The starting design was a helical minibinder of 94 residues that laid its first, second and fourth helices against the target, phosphoglycolate phosphatase.

Target sequence: MDLSHWGGFDAAIVDLDGTLVDTVGDFELALGGALRDLGYTPVSRAFISRTVGKGTEHLIRRTLAEAGAPETMYEAANARYREHYLRINGQASTVYPGAAEGIAALKARGLKLACVTNKPAAFALPLLAAKGLAASFDITYGGDAFERKKPDPLPLLKACEALGTTPARTLMIGDSQNDAQAARAAGCPVVLVRYGYNHGEPVEAAGADAVVDRIDELPALLA

Starting binder sequence: EDEDEDEIEEALEEAAEMVEEIIEDEIEDEEEIEEYEEKLDEYALLAAYLAQQGLSDREIRQLFKSEMRKVRRDGDPAGIYNILFNVFKKFQRR

Folding the sequences together gives this model.
Amino acid sequence: MDLSHWGGFDAAIVDLDGTLVDTVGDFELALGGALRDLGYTPVSRAFISRTVGKGTEHLIRRTLAEAGAPETMYEAANARYREHYLRINGQASTVYPGAAEGIAALKARGLKLACVTNKPAAFALPLLAAKGLAASFDITYGGDAFERKKPDPLPLLKACEALGTTPARTLMIGDSQNDAQAARAAGCPVVLVRYGYNHGEPVEAAGADAVVDRIDELPALLA
Amino acid sequence: EDEDEDEIEEALEEAAEMVEEIIEDEIEDEEEIEEYEEKLDEYALLAAYLAQQGLSDREIRQLFKSEMRKVRRDGDPAGIYNILFNVFKKFQRR
């Protein structure tokens, strides 16, 4: 890792699930409700934790397979999942220690902030508001914003354009190799938190420029 | 439980109908209508969320119409997605 150029940032792009908010509990409630409605036993929290982050369709298809349900149930499962998630969003999730403080500190240093998540905007926006984080972000892009989502660089490139900055001056903050891959392809430096959801793999293998235990460590690193 | 879920399904259908009406009332060009209707499901979810928060149909329609008119005035097709963000942001300021 070479951090010698850290300190030239005027923006940051921040992931939501597994980075700012520990959302596995919300996923467990919504998926559990959907599976029960369809006559299946809920999948484990561990399965959910290693499956989240690649978008709603991926999560639901993998969940159906894990539960032993046929692929043809996707549309029904998605409908039940969306209904449950709308009702329970934010009820079993918590902001990670240091996340709110770290974001506030980056904003106080003058960084423009975007939230870029593979979570649908209709769920991401209320969650950020319920957790007191919405005012920190100049723009939020859900997984439904563009024709390609992370690990494709497109959402990060669009965030840089919206913030009036360049990828090289924009720090990507995430929790998974999806974030690292998107950042590298966009040309953004990237830091990953150790505590999030990296698809069941060690975060150190994701190829980030740095790994931290808390987001509030970042202001010192940028000094 | 089943009754609550049926009520939510009806609310989502009503929200989708509301947003479809808004799009078709505000826009006459069929090609432009299709662009906005590609986001119908997303708009409907947000509209349903706003109804859960206690906004009336009139208040929800006003938020969506206001932001759609701004996007159409600016003429930037990328703004169609930003309606979601801007509607929510305006709701938060209430």
């Amino acid at each position: 890792m070479d951090l010698s150029h850290w300190g030239g940032f005027d923006a940051a792009i921040v992931d939501l699930d597994g980075t700012l908010v520990d959302t596995v509990g919300d996923f467990e409630l919504a998926l559990g409700g959907a599976l029960r409605d369809l006559g299946y036993t809920p999948v484990s929290r561990a399965f959910i934790s290693r499956t989240v982050g690649k978008g709603t369709e991926h999560l639901i298809r993998r969940t159906l397979a894990e539960a032993g349900a046929p692929e043809t149930m996707y549309e029904a499962a998605n409908a039940r999942y969306r209904e449950h998630y709308l009702r329970i969003n934010g009820q079993a999730s918590t902001v990670y220690p240091g996340a709110a403080e770290g974001i506030a500190a980056l904003k106080a240093r003058g960084l423009k902030l975007a939230c870029v998540t593979n979570k649908p905007a209709a769920f991401a926006l209320p969650l950020l508001a319920a957790k007191g984080l919405a005012a920190s972000f100049d723009i939020t892009y859900g997984g439904d914003a563009f024709e390609r989502k992370k690990p494709d660089p497109l959402p990060l490139l669009k965030a840089c354009e919206a913030l009036g900055t360049t990828p090289a001056r924009t720090l990507m903050i995430g929790d998974s190799q999806n974030d690292a891959q998107a950042a590298r392809a966009a040309g953004c430096p990237v830091v990953l938190v150790r505590y999030g959801y990296n698809h069941g793999e060690p975060v150190e293998a994701a190829g980030a420029d740095a790994v931290v235990d808390r987001i509030d460590e970042l202001p010192a690193l940028l000094a | 439980e089943d009754e609550d879920e049926d009520e939510i399904e009806e609310a989502l259908e009503e929200a989708a109908e509301m947003v479809e009406e808004i799009i078709e009332d505000e826009i006459e060009d069929e090609e432009e209508i299709e662009e906005y209707e590609e986001k119908l499901d997303e708009y409907a979810l947000l509209a349903a969320y706003l109804a859960q928060q206690g906004l009336s149909d009139r208040e929800i329609r006003q938020l969506f119409k206001s932001e759609m008119r701004k996007v159409r005035r600016d003429g930037d097709p990328a703004g169609i997605y930003n309606i979601l963000f801007n509607v929510f942001k305006k709701f938060q300021r209430r």

All the structures here were predicted, and every verdict on binding was computed from them rather than measured.

On binder helix 1, E5 formed a salt bridge with target R80, while I8 and L12 rested against target E83. On helix 2, K39 hydrogen-bonded to the backbone of target D144, with E42 close against the same aspartate. Further along, L45 lay on target R82 and A122, and Y49 on target P126. Helix 4 presented a row of aromatics, Y81, F85 and F88, to the target helix carrying L125 and to the neighbouring strand and loops.

The first candidate carried L45F, enlarging the helix 2 leucine that touched target R82 and A122. Modelled in complex with the target, this variant was seemingly a weaker binder than the starting design. The phenylalanine kept both neighbours and also reached target L86 and F123. Elsewhere, binder Y81 gained a hydrogen bond to the backbone of target T140, and binder E42 lost its packing against target D144. The ring may have been bulky enough to shift how the helices sat, so the extra contacts did not amount to a better fit.

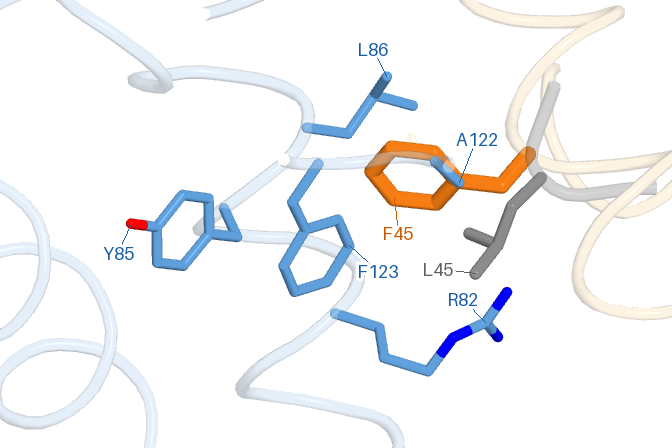
L45F is shown with the old side chain in gray, the new one in orange, and target R82, Y85, L86, A122 and F123 in blue. In every panel, a dashed line is a polar contact in that particular model; the description keeps to bonds found in a majority of the models.

The next candidate paired E9Q with L84F. Binder E9 had only grazed target R80 and E83, and L84 was similarly marginal to target A121 and L125. In the model, the pair appeared to impair binding. Q9 remained peripheral, whereas F84 settled against target A121 and A122. Crowding by the ring or the loss of a negative charge near target R80 could have been responsible, but the two effects could not be separated.

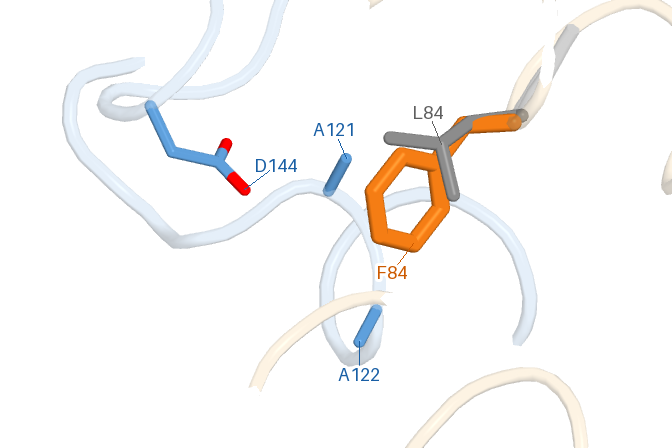
L84F is shown with target A121, A122 and D144.

A48Y put a tyrosine on helix 2 in place of an alanine that just brushed target L86. This variant's predicted binding fell far short of the best design so far, still the starting sequence. The tyrosine did pack against target L86, but over on helix 4, F85 lost its contact with target L125. Probably there was too little room at position 48, and the ring propped the binder away from the surface.

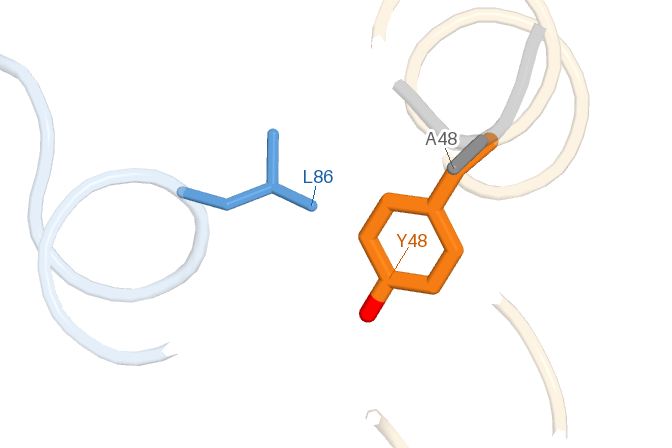
A48Y is shown beside target L86.

E42D shortened the binder glutamate that lay against target D144, one acid beside another. Relative to the best design so far, it made the computed interaction weaker. The aspartate still touched target D144, and binder D41 now leaned on target R82. Shortening left the like charges together, and perhaps gave the carboxylate less freedom to turn away.

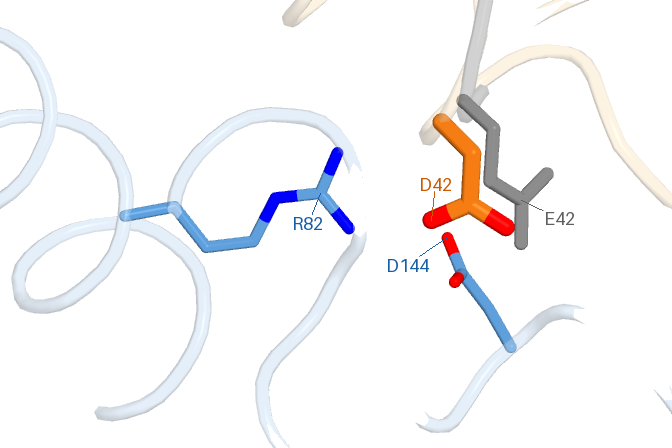
E42D is shown with target R82 and D144.

I8N and F85H together made two hydrophobic positions more polar. Binder I8 had rested on target E83, and F85 had covered target L125, D138, I139 and T140. With both mutations present, predicted binding appeared essentially unaffected, and neither was kept. Both new side chains made only glancing contact, while binder Y81 picked up a hydrogen bond to the backbone of target T140. That bond may have offset the lost packing, or the packing may have been worth less than it looked.

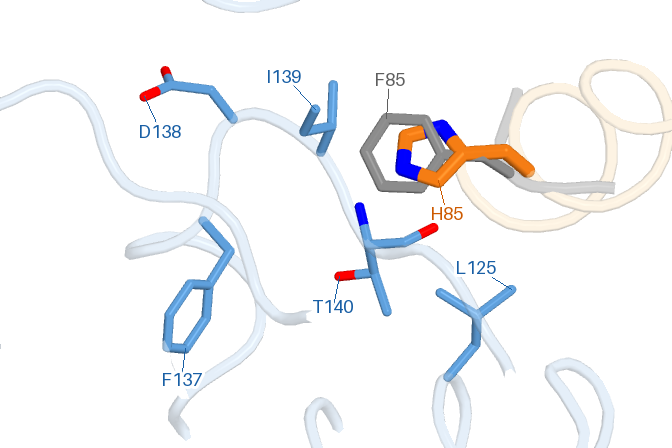
F85H is shown with target L125, F137, D138, I139 and T140.

E9I replaced the helix 1 glutamate at the fringe of target R80 and E83. With it, the binder was predicted to grip the target about the same, so the starting design stood. The isoleucine packed against target E83, but a hydrophobic contact with a charged surface residue presumably offered little.

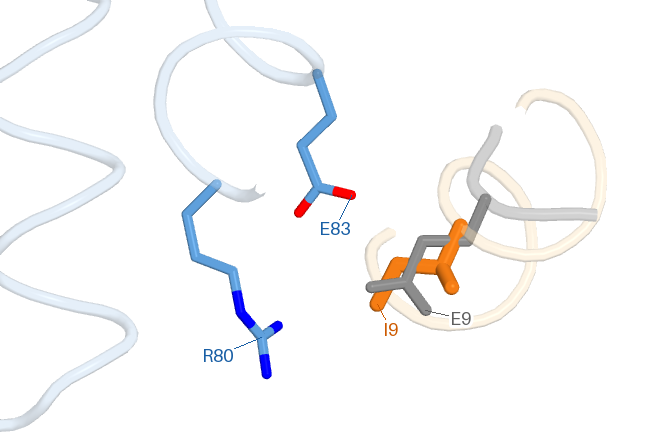
E9I is shown with target R80 and E83.

Another candidate combined E5Q with F88G. Binder E5 had made the salt bridge to target R80, and F88 had lain across target L125, P126 and A129. The modelled variant was seemingly a far weaker binder. Q5 hydrogen-bonded to target H84 and R87, and binder D41 gained a salt bridge to target R82, but G88 made no lasting contact and binder F85 came off target L125. Stripping a ring from a hydrophobic patch, and leaving a helix-destabilising glycine there, seemed the likelier cause, although E5Q could have contributed.

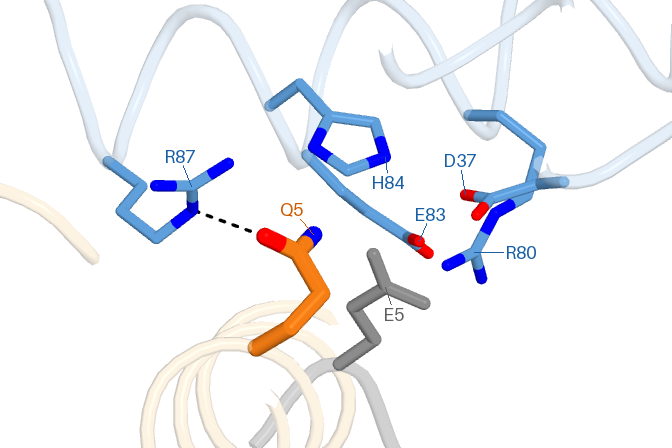
E5Q is shown with target D37, R80, E83, H84 and R87.

Y81R exchanged the helix 4 tyrosine that touched target A121, D144 and A145 and hydrogen-bonded to the backbone of target G142. As modelled, the mutation appeared to enhance binding, and this became the best design so far. The arginine gave up the tyrosine's contacts and lay against target F146, despite coming near the positive charge of target K158. Arginine's flat guanidinium group sits well on aromatic rings, and a cation may also have helped this acidic binder approach the loop bearing target D144.

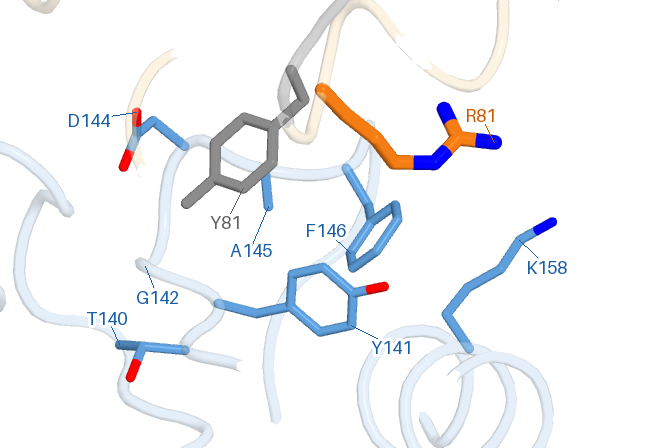
Y81R is shown with target residues including G142, D144, A145, F146 and K158.

E9R and F85Q were then added together to the Y81R design. In that complex, binder E9 formed a salt bridge with target R80 but also pressed against the like-charged target E83, while F85 still covered target L125 and D138 through T140. The variant's predicted binding outperformed the best design so far, and both mutations were carried forward with Y81R.

R9 reversed the charge pairing, bridging to target E83 while sitting near target R80. Q85 stayed against target L125 and I139 and added a hydrogen bond to the backbone of target T140. Binder K89 also bonded to the backbone of target D138, and binder I8 reached target L86. An amide plausibly suited a strand with backbone groups available for pairing, but neither mutation was tried alone, so the credit belonged to the pair.

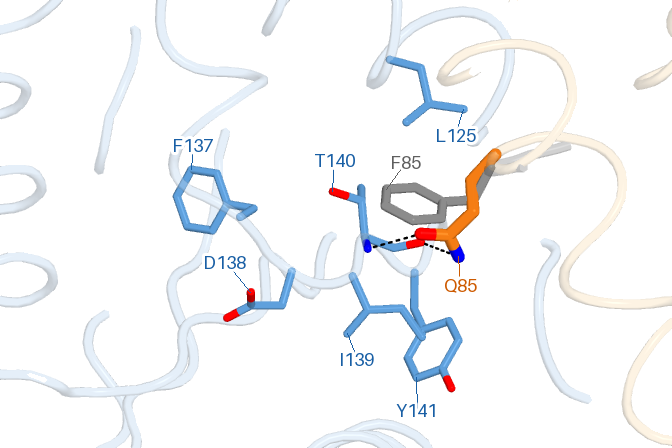
F85Q is shown with target L125 and F137 through Y141.

A78D placed an acid on helix 4, where the alanine had made no consistent contact with the target. Relative to the new best design, it made the computed interaction neither stronger nor weaker, and it was not retained. The aspartate formed a salt bridge with target K158, and binder R81 was no longer close to that lysine. However, D78 also approached target E161, so attraction and repulsion may have roughly cancelled.

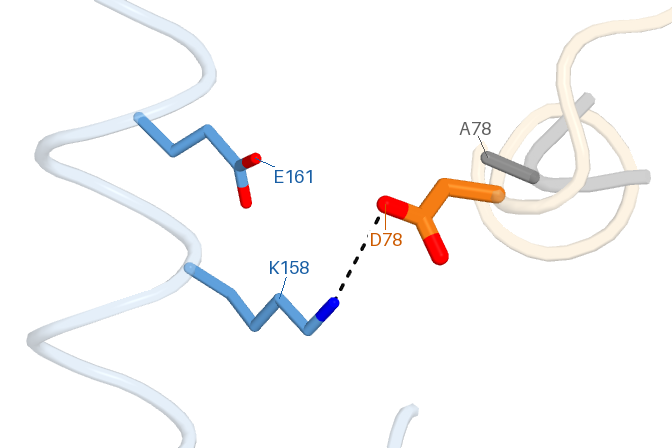
A78D is shown with target K158 and E161.

I8V trimmed the helix 1 isoleucine, which by now touched target E83, L86 and R87. Modelled binding appeared unaffected, and the isoleucine stayed. Valine reached the same residues, suggesting that the extra carbon was doing little work.

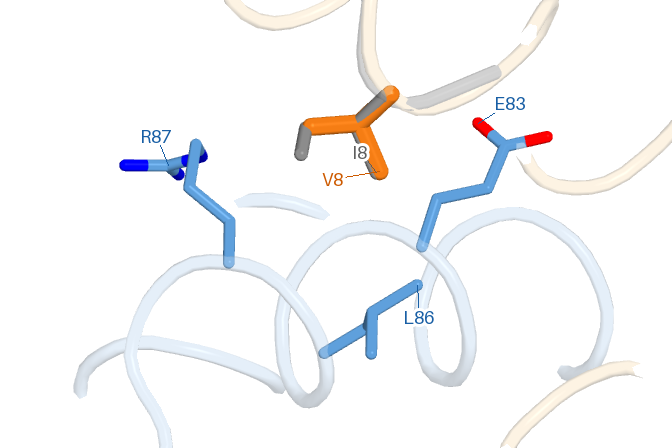
I8V is shown with target E83, L86 and R87.

D41E came together with M68I. Binder D41 had been barely within reach of target R82, and M68, on helix 3, had no stable contact with the target. With these two, the binder was expected to hold on about as well as before, and neither was adopted. The longer E41 made a salt bridge to target R82 and I68 remained out of contact, while binder L45 slipped off target L86. An exposed salt bridge often gains little over solvation, and the lost packing may have consumed any benefit.

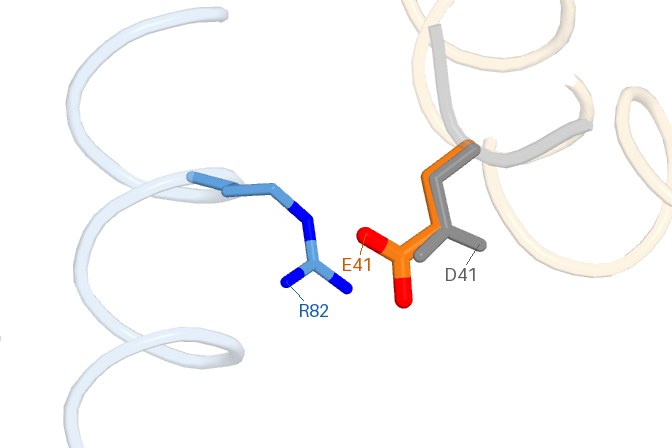
D41E is shown beside target R82.

L45I moved the branch point of the binder leucine, which in the best design so far contacted target R82, L86, A122 and F123. In the modelled complex, this variant was seemingly no different as a binder, and leucine was kept. The isoleucine lost target L86 but held the others. Binder E42 gained hydrogen bonds to the backbone of target A121 and A122, and binder R81 was no longer near target K158. Taken with L45F, this suggested a site that accepted a leucine-sized aliphatic group more readily than a ring.

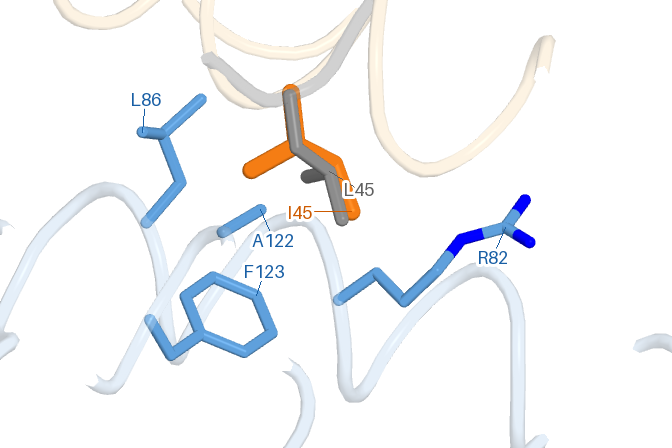
L45I is shown with target R82, L86, A122 and F123.

E5A cut back a binder glutamate that had by this stage left target R80 and lay on target H84, near the like charge of target D37. The mutation appeared to leave predicted binding unchanged and was not carried forward. Alanine made no persistent contact, so either the glutamate contributed little or its packing and repulsion had been in balance.

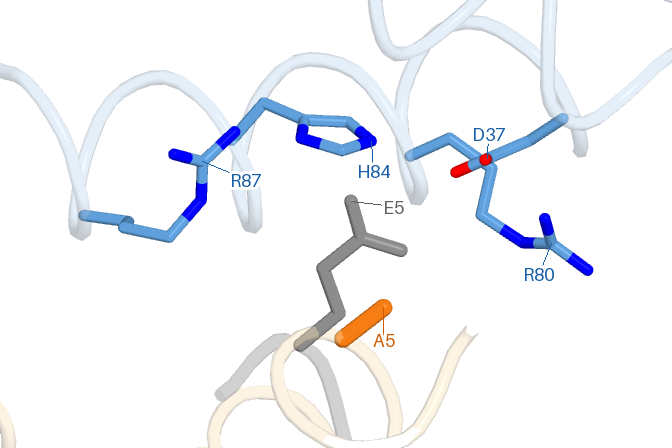
E5A is shown with target D37, R80, H84 and R87.

Q92H altered a glutamine near the end of helix 4 that skimmed target A129 and A134. The variant's computed binding paralleled the best design so far, which stayed in place. The histidine rested on target A129, and binder R81 again lost its proximity to target K158. A small contact at the rim was apparently too little to matter.

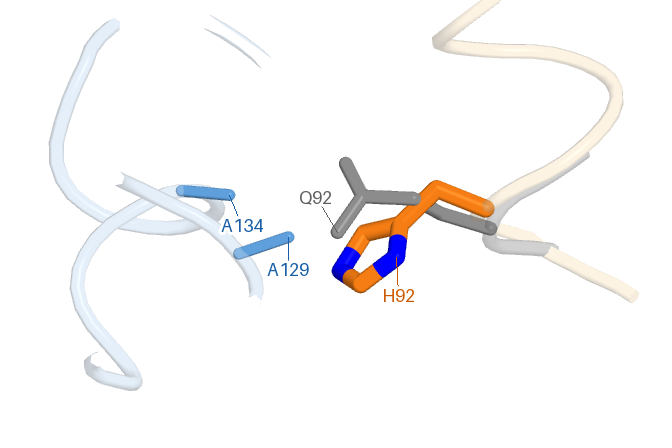
Q92H is shown with target A129 and A134.

E5S put a small polar residue in place of the binder glutamate beside target H84 and D37. Against the best design so far, the predicted interaction was neither stronger nor weaker, and the glutamate remained. Serine only brushed target R80, H84 and R87. Together with E5A, this suggested that position 5 was dispensable. It also pointed toward F88G as the cause of the earlier large loss, although that candidate came from a design in which E5 still had its salt bridge.

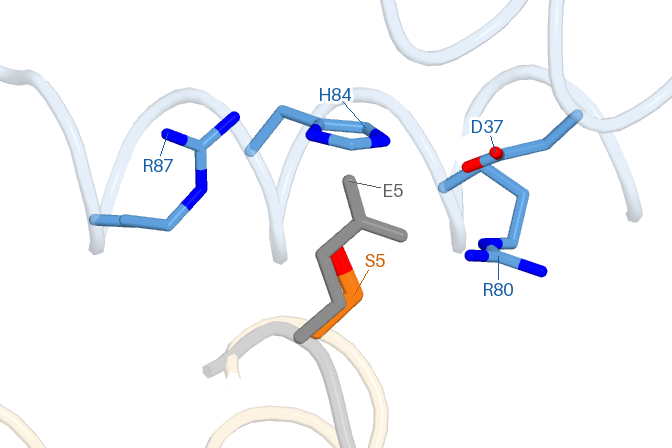
E5S is shown with target D37, R80, H84 and R87.

Y49W enlarged the helix 2 aromatic that sat on target P126. With tryptophan present, modelled binding appeared unaffected, and the tyrosine was retained. The indole kept the proline and extended to target L86, but binder Q52 lost its own contact with that leucine. One contact seems simply to have replaced another.

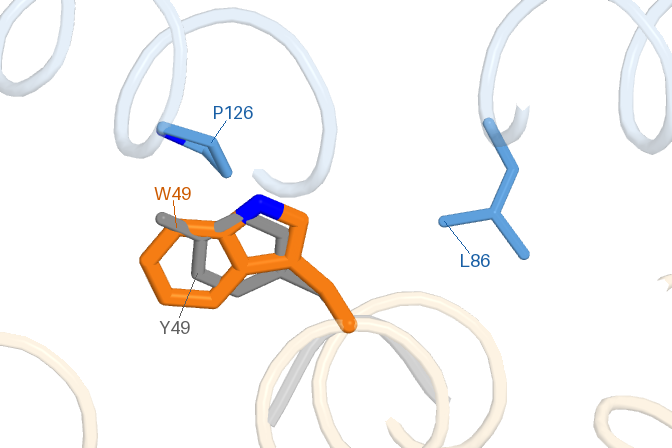
Y49W is shown with target L86 and P126.

The best design overall was therefore the starting binder with E9R, Y81R and F85Q. It was predicted to bind far better than the start, and its interface was modelled with confidence.

Final binder sequence: EDEDEDEIREALEEAAEMVEEIIEDEIEDEEEIEEYEEKLDEYALLAAYLAQQGLSDREIRQLFKSEMRKVRRDGDPAGIRNILQNVFKKFQRR

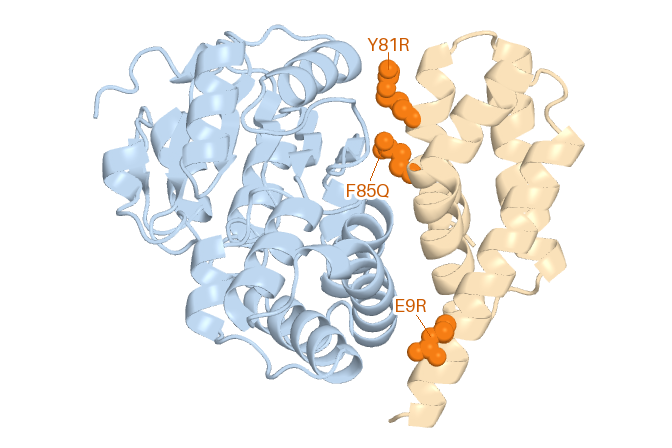
The whole final complex is shown with the target in pale blue, the binder in pale orange, and the side chains that differ from the start as orange spheres.

For this target, the predictions favored a hydrophobic centre with well-matched polar residues around it. The centre used a medium aliphatic side chain at binder position 45, leucine or isoleucine, against target R82, A122 and F123. It also used an aromatic at 49, tyrosine or tryptophan, on target P126, and a phenylalanine at 88 across target L125, P126 and A129, although the importance of that ring was inferred from a double mutation. Around the centre, the clearest preference was for arginine at binder position 81, against target F146. Arginine at 9, paired with target E83, and glutamine at 85, bonded to the backbone of target T140, were favored jointly. Binder K39 and K89 supplied further hydrogen bonds to the target backbone, but were never varied.

The predictions disfavored an aromatic ring at binder position 45 and especially at 48, a shortened acid at 42, and the pairs that included phenylalanine at 84 or glycine at 88. They were largely indifferent to the other changes tried at 5, 8, 41, 68, 78 and 92. An added contact or salt bridge often brought no predicted gain, particularly when it cost a contact elsewhere or brought a like charge with it.